Side-chain substitutions in a nanobody directed at ATP synthase subunit epsilon

The target was the epsilon subunit of the F0F1 ATP synthase from Bdellovibrionales, possibly a single domain of it, and the binder was a 126-residue nanobody (VHH). All structures and binding outcomes were computed in silico rather than measured.

Target sequence: MQLSLISPDKLVFNNKAVSSIAVVSTEGCLQVLKGHAPLLTTLGKGALKFYDINKKAFSSYFVEGGYLEVSPQGNVLILAETLKD

Starting nanobody: QVQLVESGGGLVQPGGSLRLSCAASGSVSKINSMGWYRQAPGKQRELVAHIIADTWIKYADSVKGRFTISRDNAKNTVYLQMNSLKPEDTAVYYCNEASISSLLKRLRGEPAYESWGQGTQVTVSS

Predicted starting complex, target first:
């Protein structure tokens, strides 16, 4: 599963190999794993946490507003309105 | 202010190919969304393909496998390669550009400015 993270001023990373993504959507907490159905949702205020396969570790950001899409291929795009380490 | 100019439209037989180009004048960030919409007579404008930050590509189901979007940031140009063209692909094709901030505003249901070209006609007929 690959994750891309974009803020209004930069591409934070592109097609990062991840095994799990946890984020706060406007409808509640959301977890994306391999095989997740296609999805479009807006993001609320909260942690973005994901397992980086190459680093073998979790990484975390704080997101305030945004958009998440899971493609039919199972890849994930996050557009973050505000993004903090 | 970004100005968009489409080219490459024309008349083609079913099964044929065309390549559309959209040149942007002015400064366009490589992370912005650029893409193609189309409008057939009597129909609403619909998404054909868009590309965000050279990494995220989305196609309409009706063109998947036949059309390819690509982007040349050095030339501020987005392309649409259209293969296996069908009569139902007949439409005016419009280029679009939007910043990430504009996309996020639109997703929240807020007014947002986007740039549009004037359109190029594609006609698929025997």
């Amino acid at each position: 599963m690959q994750l891309s993270l974009i803020s209004p001023d930069k591409l934070v990373f592109n097609n990062k190999a991840v095994s799990s993504i946890a984020v706060v959507s406007t409808e509640g907490c959301l977890q994306v794993l391999k095989g997740h159905a296609p999805l479009l949702t807006t993001l609320g205020k909260g942690a973005l946490k994901f397992y980086d396969i190459n680093k073998k570790a979790f990484s975390s950001y704080f997101v305030e507003g945004g958009y998440l899409e899971v493609s039919p291929q199972g890849n994930v795009l996050i557009l973050a309105e505000t993004l903090k380490d | 202010q970004v100005q968009l100019v489409e080219s490459g439209g024309g008349l083609v037989q079913p099964g044929g190919s065309l390549r559309l180009s959209c040149a942007a004048s002015g400064s366009v960030s490589k992370i912005n969304s650029m893409g193609w919409y189309r409008q057939a007579p009597g129909k609403q404008r619909e998404l054909v393909a868009h590309i965000i930050a050279d990494t995220w590509i989305k196609y309409a189901d009706s063109v998947k496998g036949r059309f390819t979007i690509s982007r040349d940031n050095a030339k501020n140009t987005v392309y649409l390669q259209m293969n296996s063209l069908k009569p139902e692909d007949t439409a005016v094709y419009y280029c679009n550009e939007a910043s990430i901030s504009s996309l996020l505003k639109r997703l929240r249901g807020e007014p947002a400015y986007e740039s549009w070209g004037q359109g190029t006609q594609v006609t698929v007929s025997s």

The site consisted mainly of strands, with hydrophobic target residues (I6, L11, Y67, L77, L79) alongside the acidic E69 and the loop residues P8, D9, N14 and E81. The nanobody, numbered sequentially rather than by an antibody scheme, met it through I31 in CDR1, T55, W56 and K58 in CDR2, and I100, L104, L107 and R108 in CDR3. Every substitution was made in the nanobody and judged against the incumbent, the best design up to that point.

1. I100L/L104Y ranked far worse than the starting design. I100 had rested on target I6 and P8, and L104 on target G66, L79 and E81, but the variant could not be placed reliably. Both new residues were largely hydrophobic, suggesting a problem of shape or size.

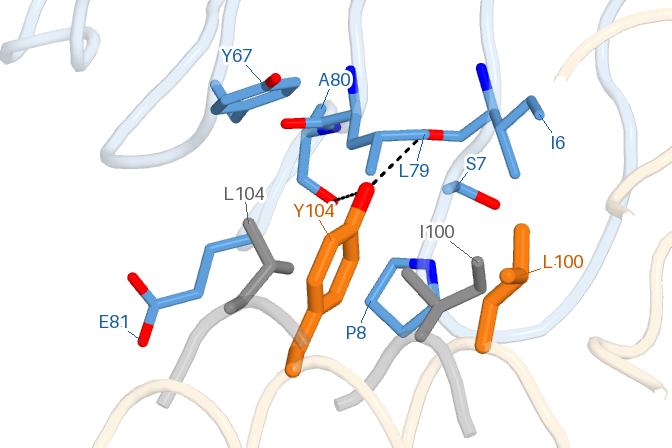
I100L/L104Y near target I6, P8, L79 and E81, with old side chains gray, new ones orange and target residues blue. These views use one predicted model apiece and draw its polar contacts as dashes; the text goes by what most predictions agree on, which may be fewer bonds.

2. T55A/W56S scored level with the incumbent and was not kept. T55 had hydrogen-bonded to target N14 and N15, while W56 had covered target E69, S71 and N75 to L77. Their small replacements only grazed the surface. The contacts did not explain why this loss cost so little.

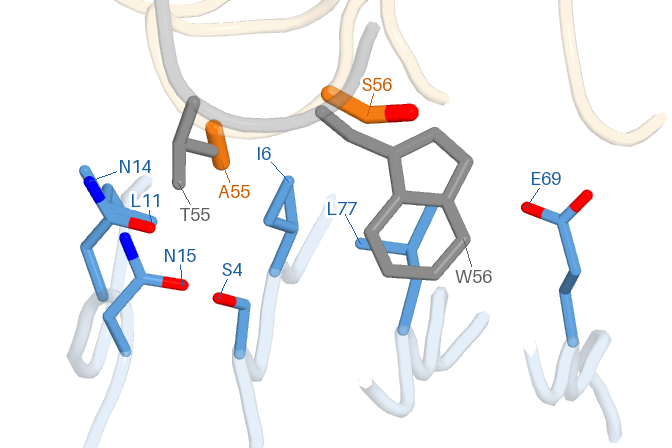
T55A/W56S near target N14, N15, E69 and L77.

3. I31V/L104G was predicted to impair binding severely, and gave no dependable pose. Valine shortened the side chain lying along target D9, K10 and L11, while glycine removed the one covering target G66 and L79. The latter, which also loosens the backbone, was plausibly the greater disturbance.

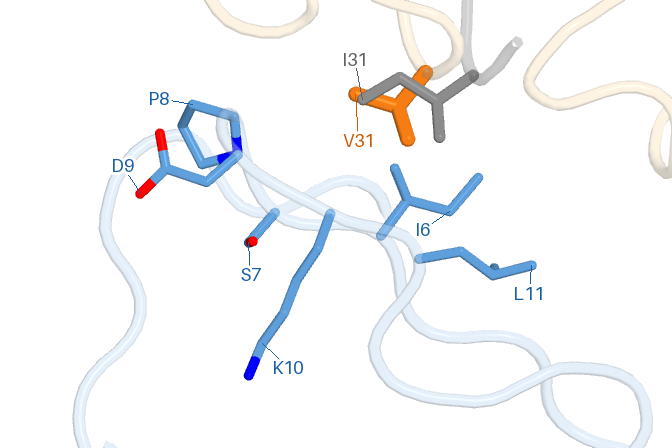
I31V beside target D9, K10 and L11.

4. T55S/L104Y also scored far below the incumbent, with no credible placement. Serine retained a hydroxyl at position 55, where even alanine had been tolerated. Suspicion therefore fell on the tyrosine shared with trial 1, whose ring may have been too large for the space over target G66 and L79.

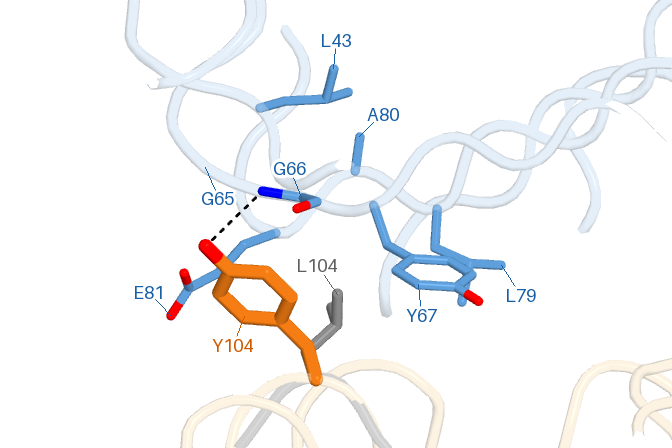
L104Y beside target G66, Y67, L79 and E81.

5. I100P/R108K ranked worse. P100 still touched target I6 but no longer P8, whereas K108 preserved the salt bridge to target E81. Binder L104 gained contact with target Y67. Reduced coverage of the I6/P8 patch was the likelier cause of the decline.

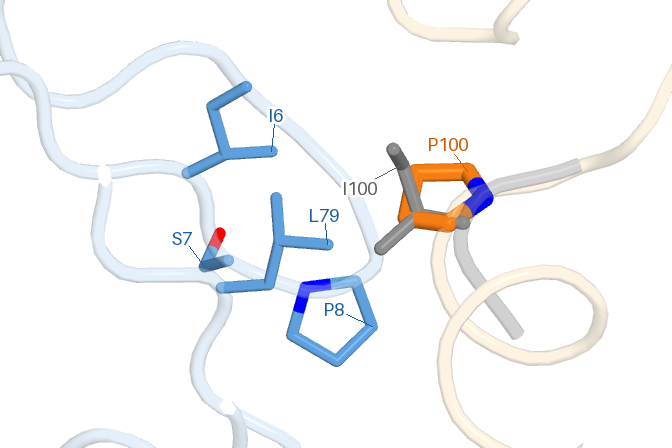
I100P beside target I6 and P8.

6. T55V/R108K was predicted to improve binding and became the incumbent. Valine, a nonpolar counterpart of threonine, gave up the hydrogen bonds to target N14 and N15 and settled against target L11 and N14. K108 again paired with target E81. Hydrophobic contact may have served position 55 better than hydrogen bonding, although the lysine could also have contributed.

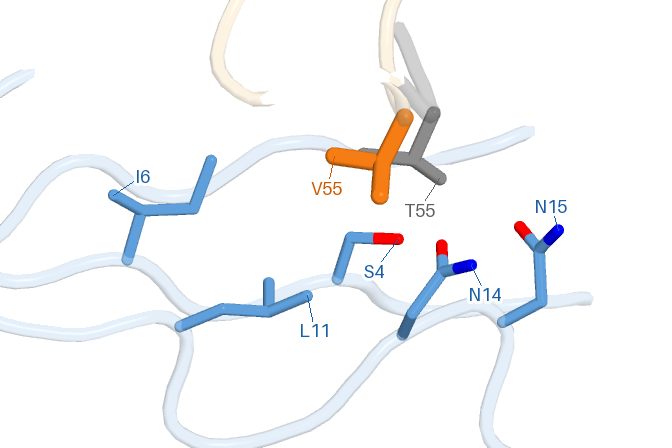
T55V among target L11, N14 and N15.

7. I100R/L107S scored far below the new incumbent, and its position on the target was uncertain. I100 had covered target I6 and P8, and L107 had leaned on target Y67. Charged and polar replacements were presumably poor partners for these nonpolar surfaces.

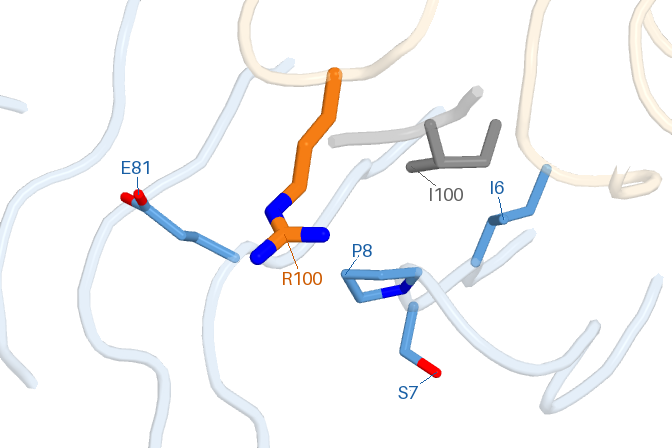
I100R near target I6 and P8, with the variant laid onto the earlier design's pose.

8. V55Y/L103P ranked far worse, again without a trustworthy pose. Tyrosine might have crowded target L11 and N14, where valine had fitted. Proline removed the leucine that touched target L79 in the incumbent and might also have distorted CDR3.

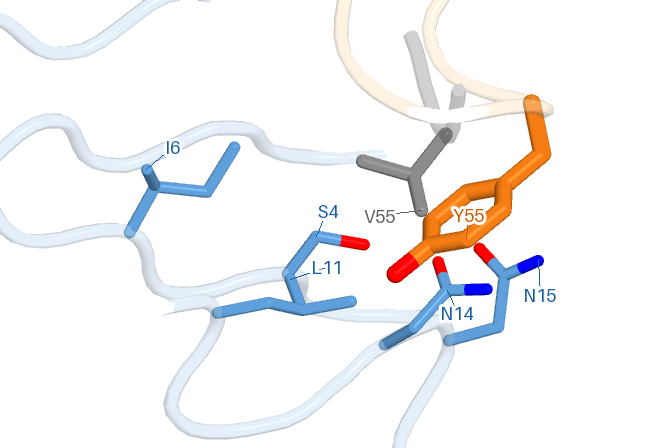
V55Y near target L11 and N14, with the variant laid onto the earlier design's pose.

9. V55H/W56V was predicted to impair binding. H55 hydrogen-bonded to target S4 and N14 but left L11, and V56 made no lasting contact. The salt bridge from binder K58 to target E69 disappeared, as did the contact of binder L103 with target L79. Since W56 had been removed without net cost in trial 2, its loss alone was an unconvincing explanation.

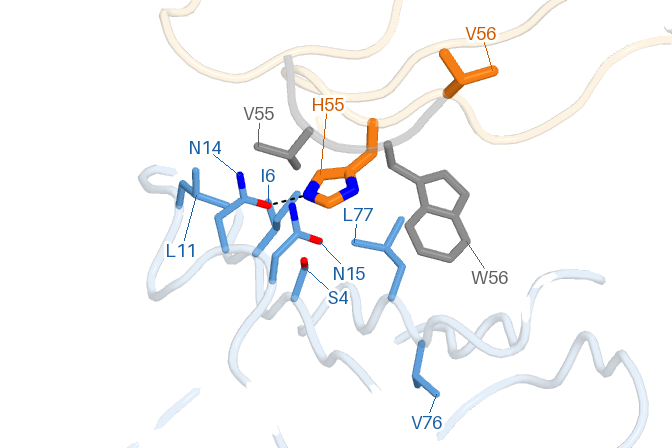
V55H/W56V near target S4, L11, N14 and L77.

10. I100P/L103E scored far below the incumbent and yielded no reliable complex. Proline at position 100 had accompanied a smaller decline in trial 5. Here it was joined by a carboxylate replacing the leucine against target L79, a hydrophobic neighbour that probably suited the charge poorly.

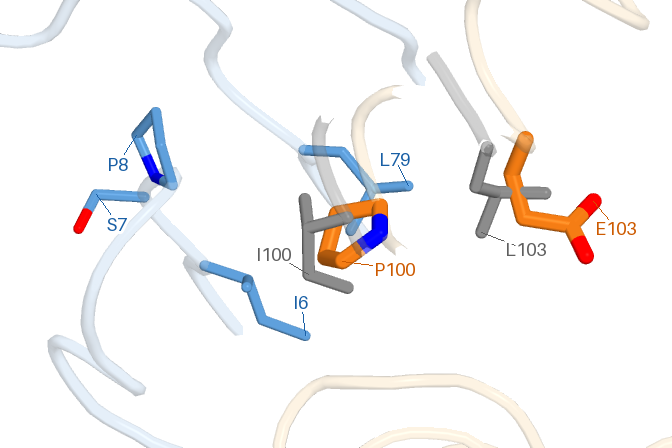
I100P/L103E near target I6, P8 and L79.

11. D54G/K58E ranked better and was carried forward. Neither aspartate nor glycine at position 54 contacted the target consistently, and E58 replaced the salt bridge to target E69 with a nearby like charge, which is normally unfavourable. Binder A53, however, now reached target I6. Glycine may have let CDR2 settle closer, but the outcome did not show that E58 itself helped.

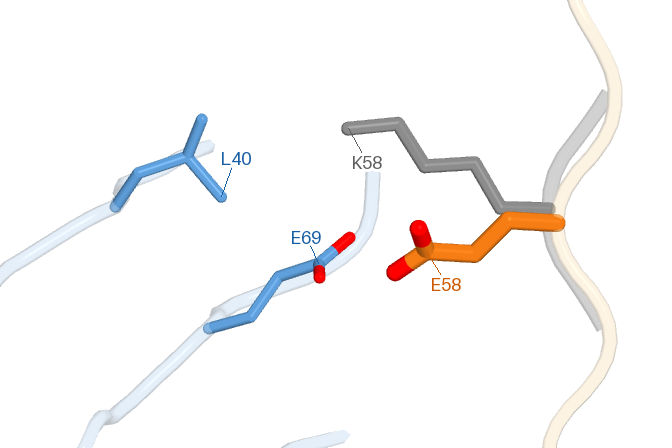
K58E near target L40 and E69.

12. L103I/L104A ranked far worse than this incumbent. I103 merely brushed target L79, and A104 kept target E81 while losing G66, Y67 and L79. A new contact between binder I100 and target L79 did not compensate. The two leucines had apparently supplied important cover for this hydrophobic patch.

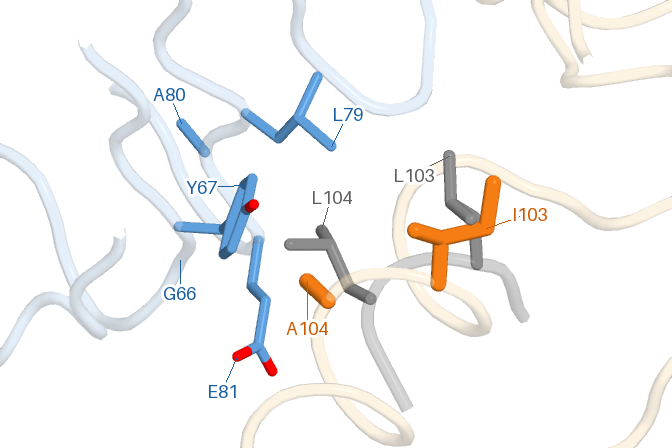
L103I/L104A near target G66, Y67, L79 and E81.

13. S101I/L104I scored above the incumbent and replaced it. Where serine had only skimmed target P8, I101 lay against both P8 and E81. I104 retained target G66, L79 and E81, though not Y67, and binder W56 lost contact with target E69. The added nonpolar surface at position 101 was the most evident source of the gain, but it was not tested alone.

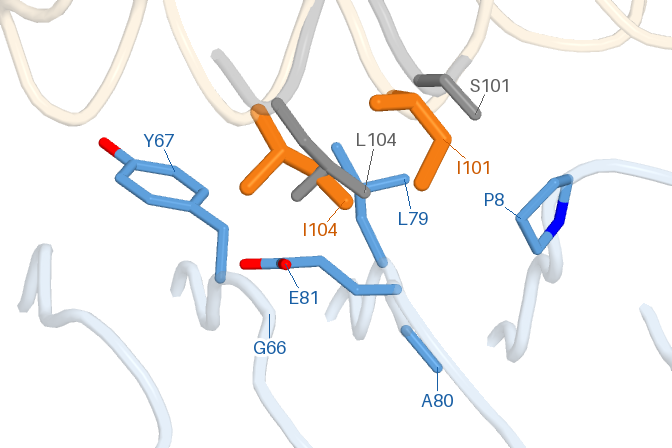
S101I/L104I near target P8, G66, L79 and E81.

14. W56F/I100P was predicted to impair binding markedly. F56 kept the tryptophan's contacts and added target E69, and binder I31 gained target I6 and L11. P100, however, held only target I6, losing S7 and P8, and binder L103 left target L79. As in trial 5, the pattern pointed to the proline.

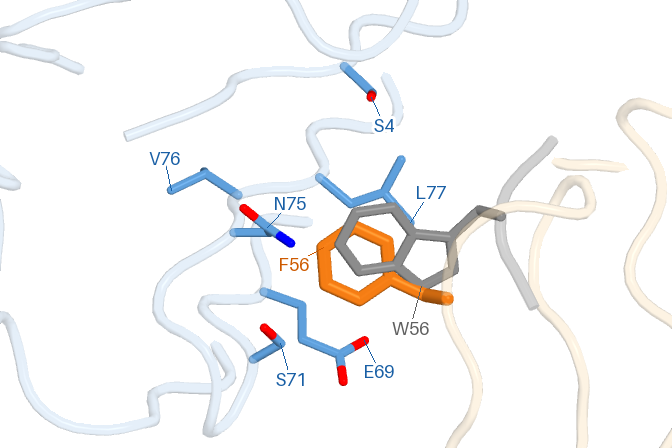
W56F beside target E69, S71, N75, V76 and L77.

15. L107E/K108S ranked worse. E107 still lay against target Y67, but S108 lost the salt bridge to target E81 and scarcely reached target T42, which lysine had contacted. Removing a positive charge and adding a negative one probably suited this region near E81 poorly.

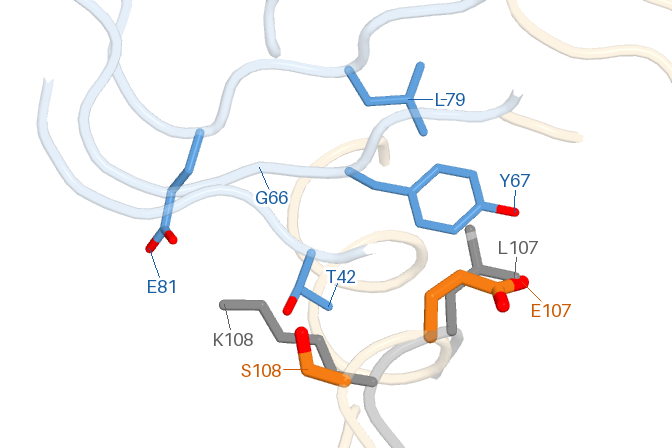
L107E/K108S near target T42, Y67 and E81.

16. I100D/K108G scored far below the incumbent and could not be positioned with confidence. Aspartate put a charge where isoleucine had covered target I6, S7 and P8, while glycine removed the partner of target E81. Either change could have undermined the interface.

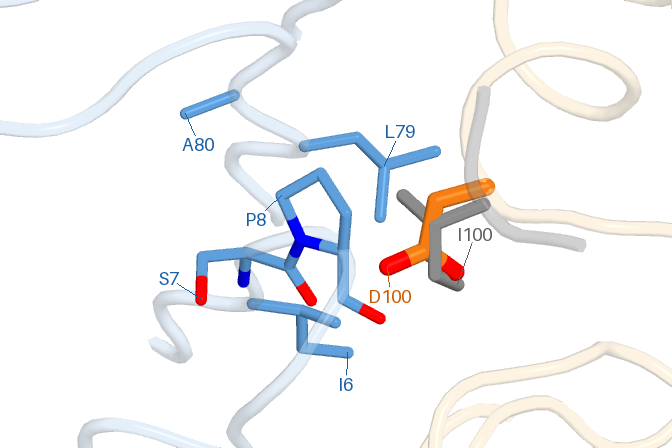
I100D near target I6, S7 and P8, with the variant laid onto the earlier design's pose.

17. I31V/K108F was predicted to impair binding. V31 preserved the contacts with target D9 and K10. F108 lay against target T42 and Y67 but could not form the salt bridge to E81, suggesting that aromatic contact was no substitute for the charge pair.

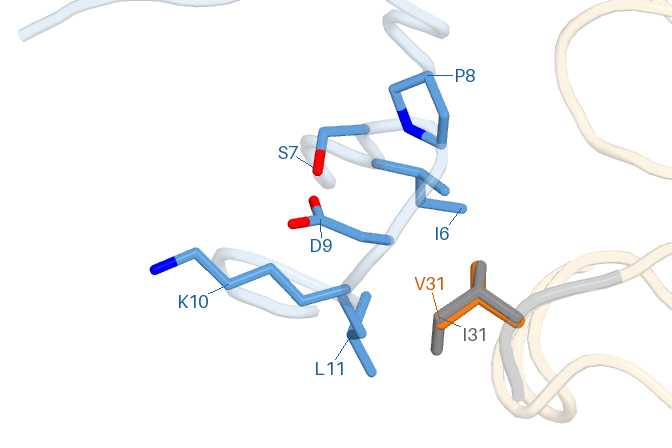
I31V beside target D9 and K10.

The best design overall came from trial 13 and carried D54G/T55V/K58E/S101I/L104I/R108K. It ranked far better than the starting nanobody, and its interface was predicted with confidence.

Final nanobody: QVQLVESGGGLVQPGGSLRLSCAASGSVSKINSMGWYRQAPGKQRELVAHIIAGVWIEYADSVKGRFTISRDNAKNTVYLQMNSLKPEDTAVYYCNEASIISLIKRLKGEPAYESWGQGTQVTVSS

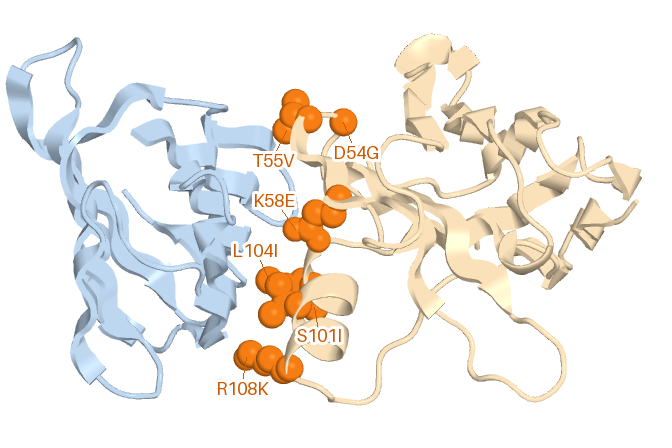
The final complex, with the target pale blue, the binder pale orange and side chains differing from the start as orange spheres.

The predictions favoured an interface carried by aliphatic CDR3 side chains: isoleucine at 100 over target I6 to P8, isoleucine at 101 against target P8 and E81, leucine at 103 on target L79, leucine or isoleucine at 104 over target G66 and L79, and leucine at 107 on target Y67. They also favoured lysine or arginine at 108 to pair with target E81. In CDR2, valine at 55 against target L11 and a glycine at 54 accompanied gains, whereas W56 and the salt bridge to target E69 appeared less critical. Because substitutions were always paired, these assignments remained inferences. On that basis, the changes to avoid were replacing I100, placing tyrosine or a very small residue at 104, introducing proline or polar residues at 103 and 107, putting a ring at 55, and removing the positive charge at 108.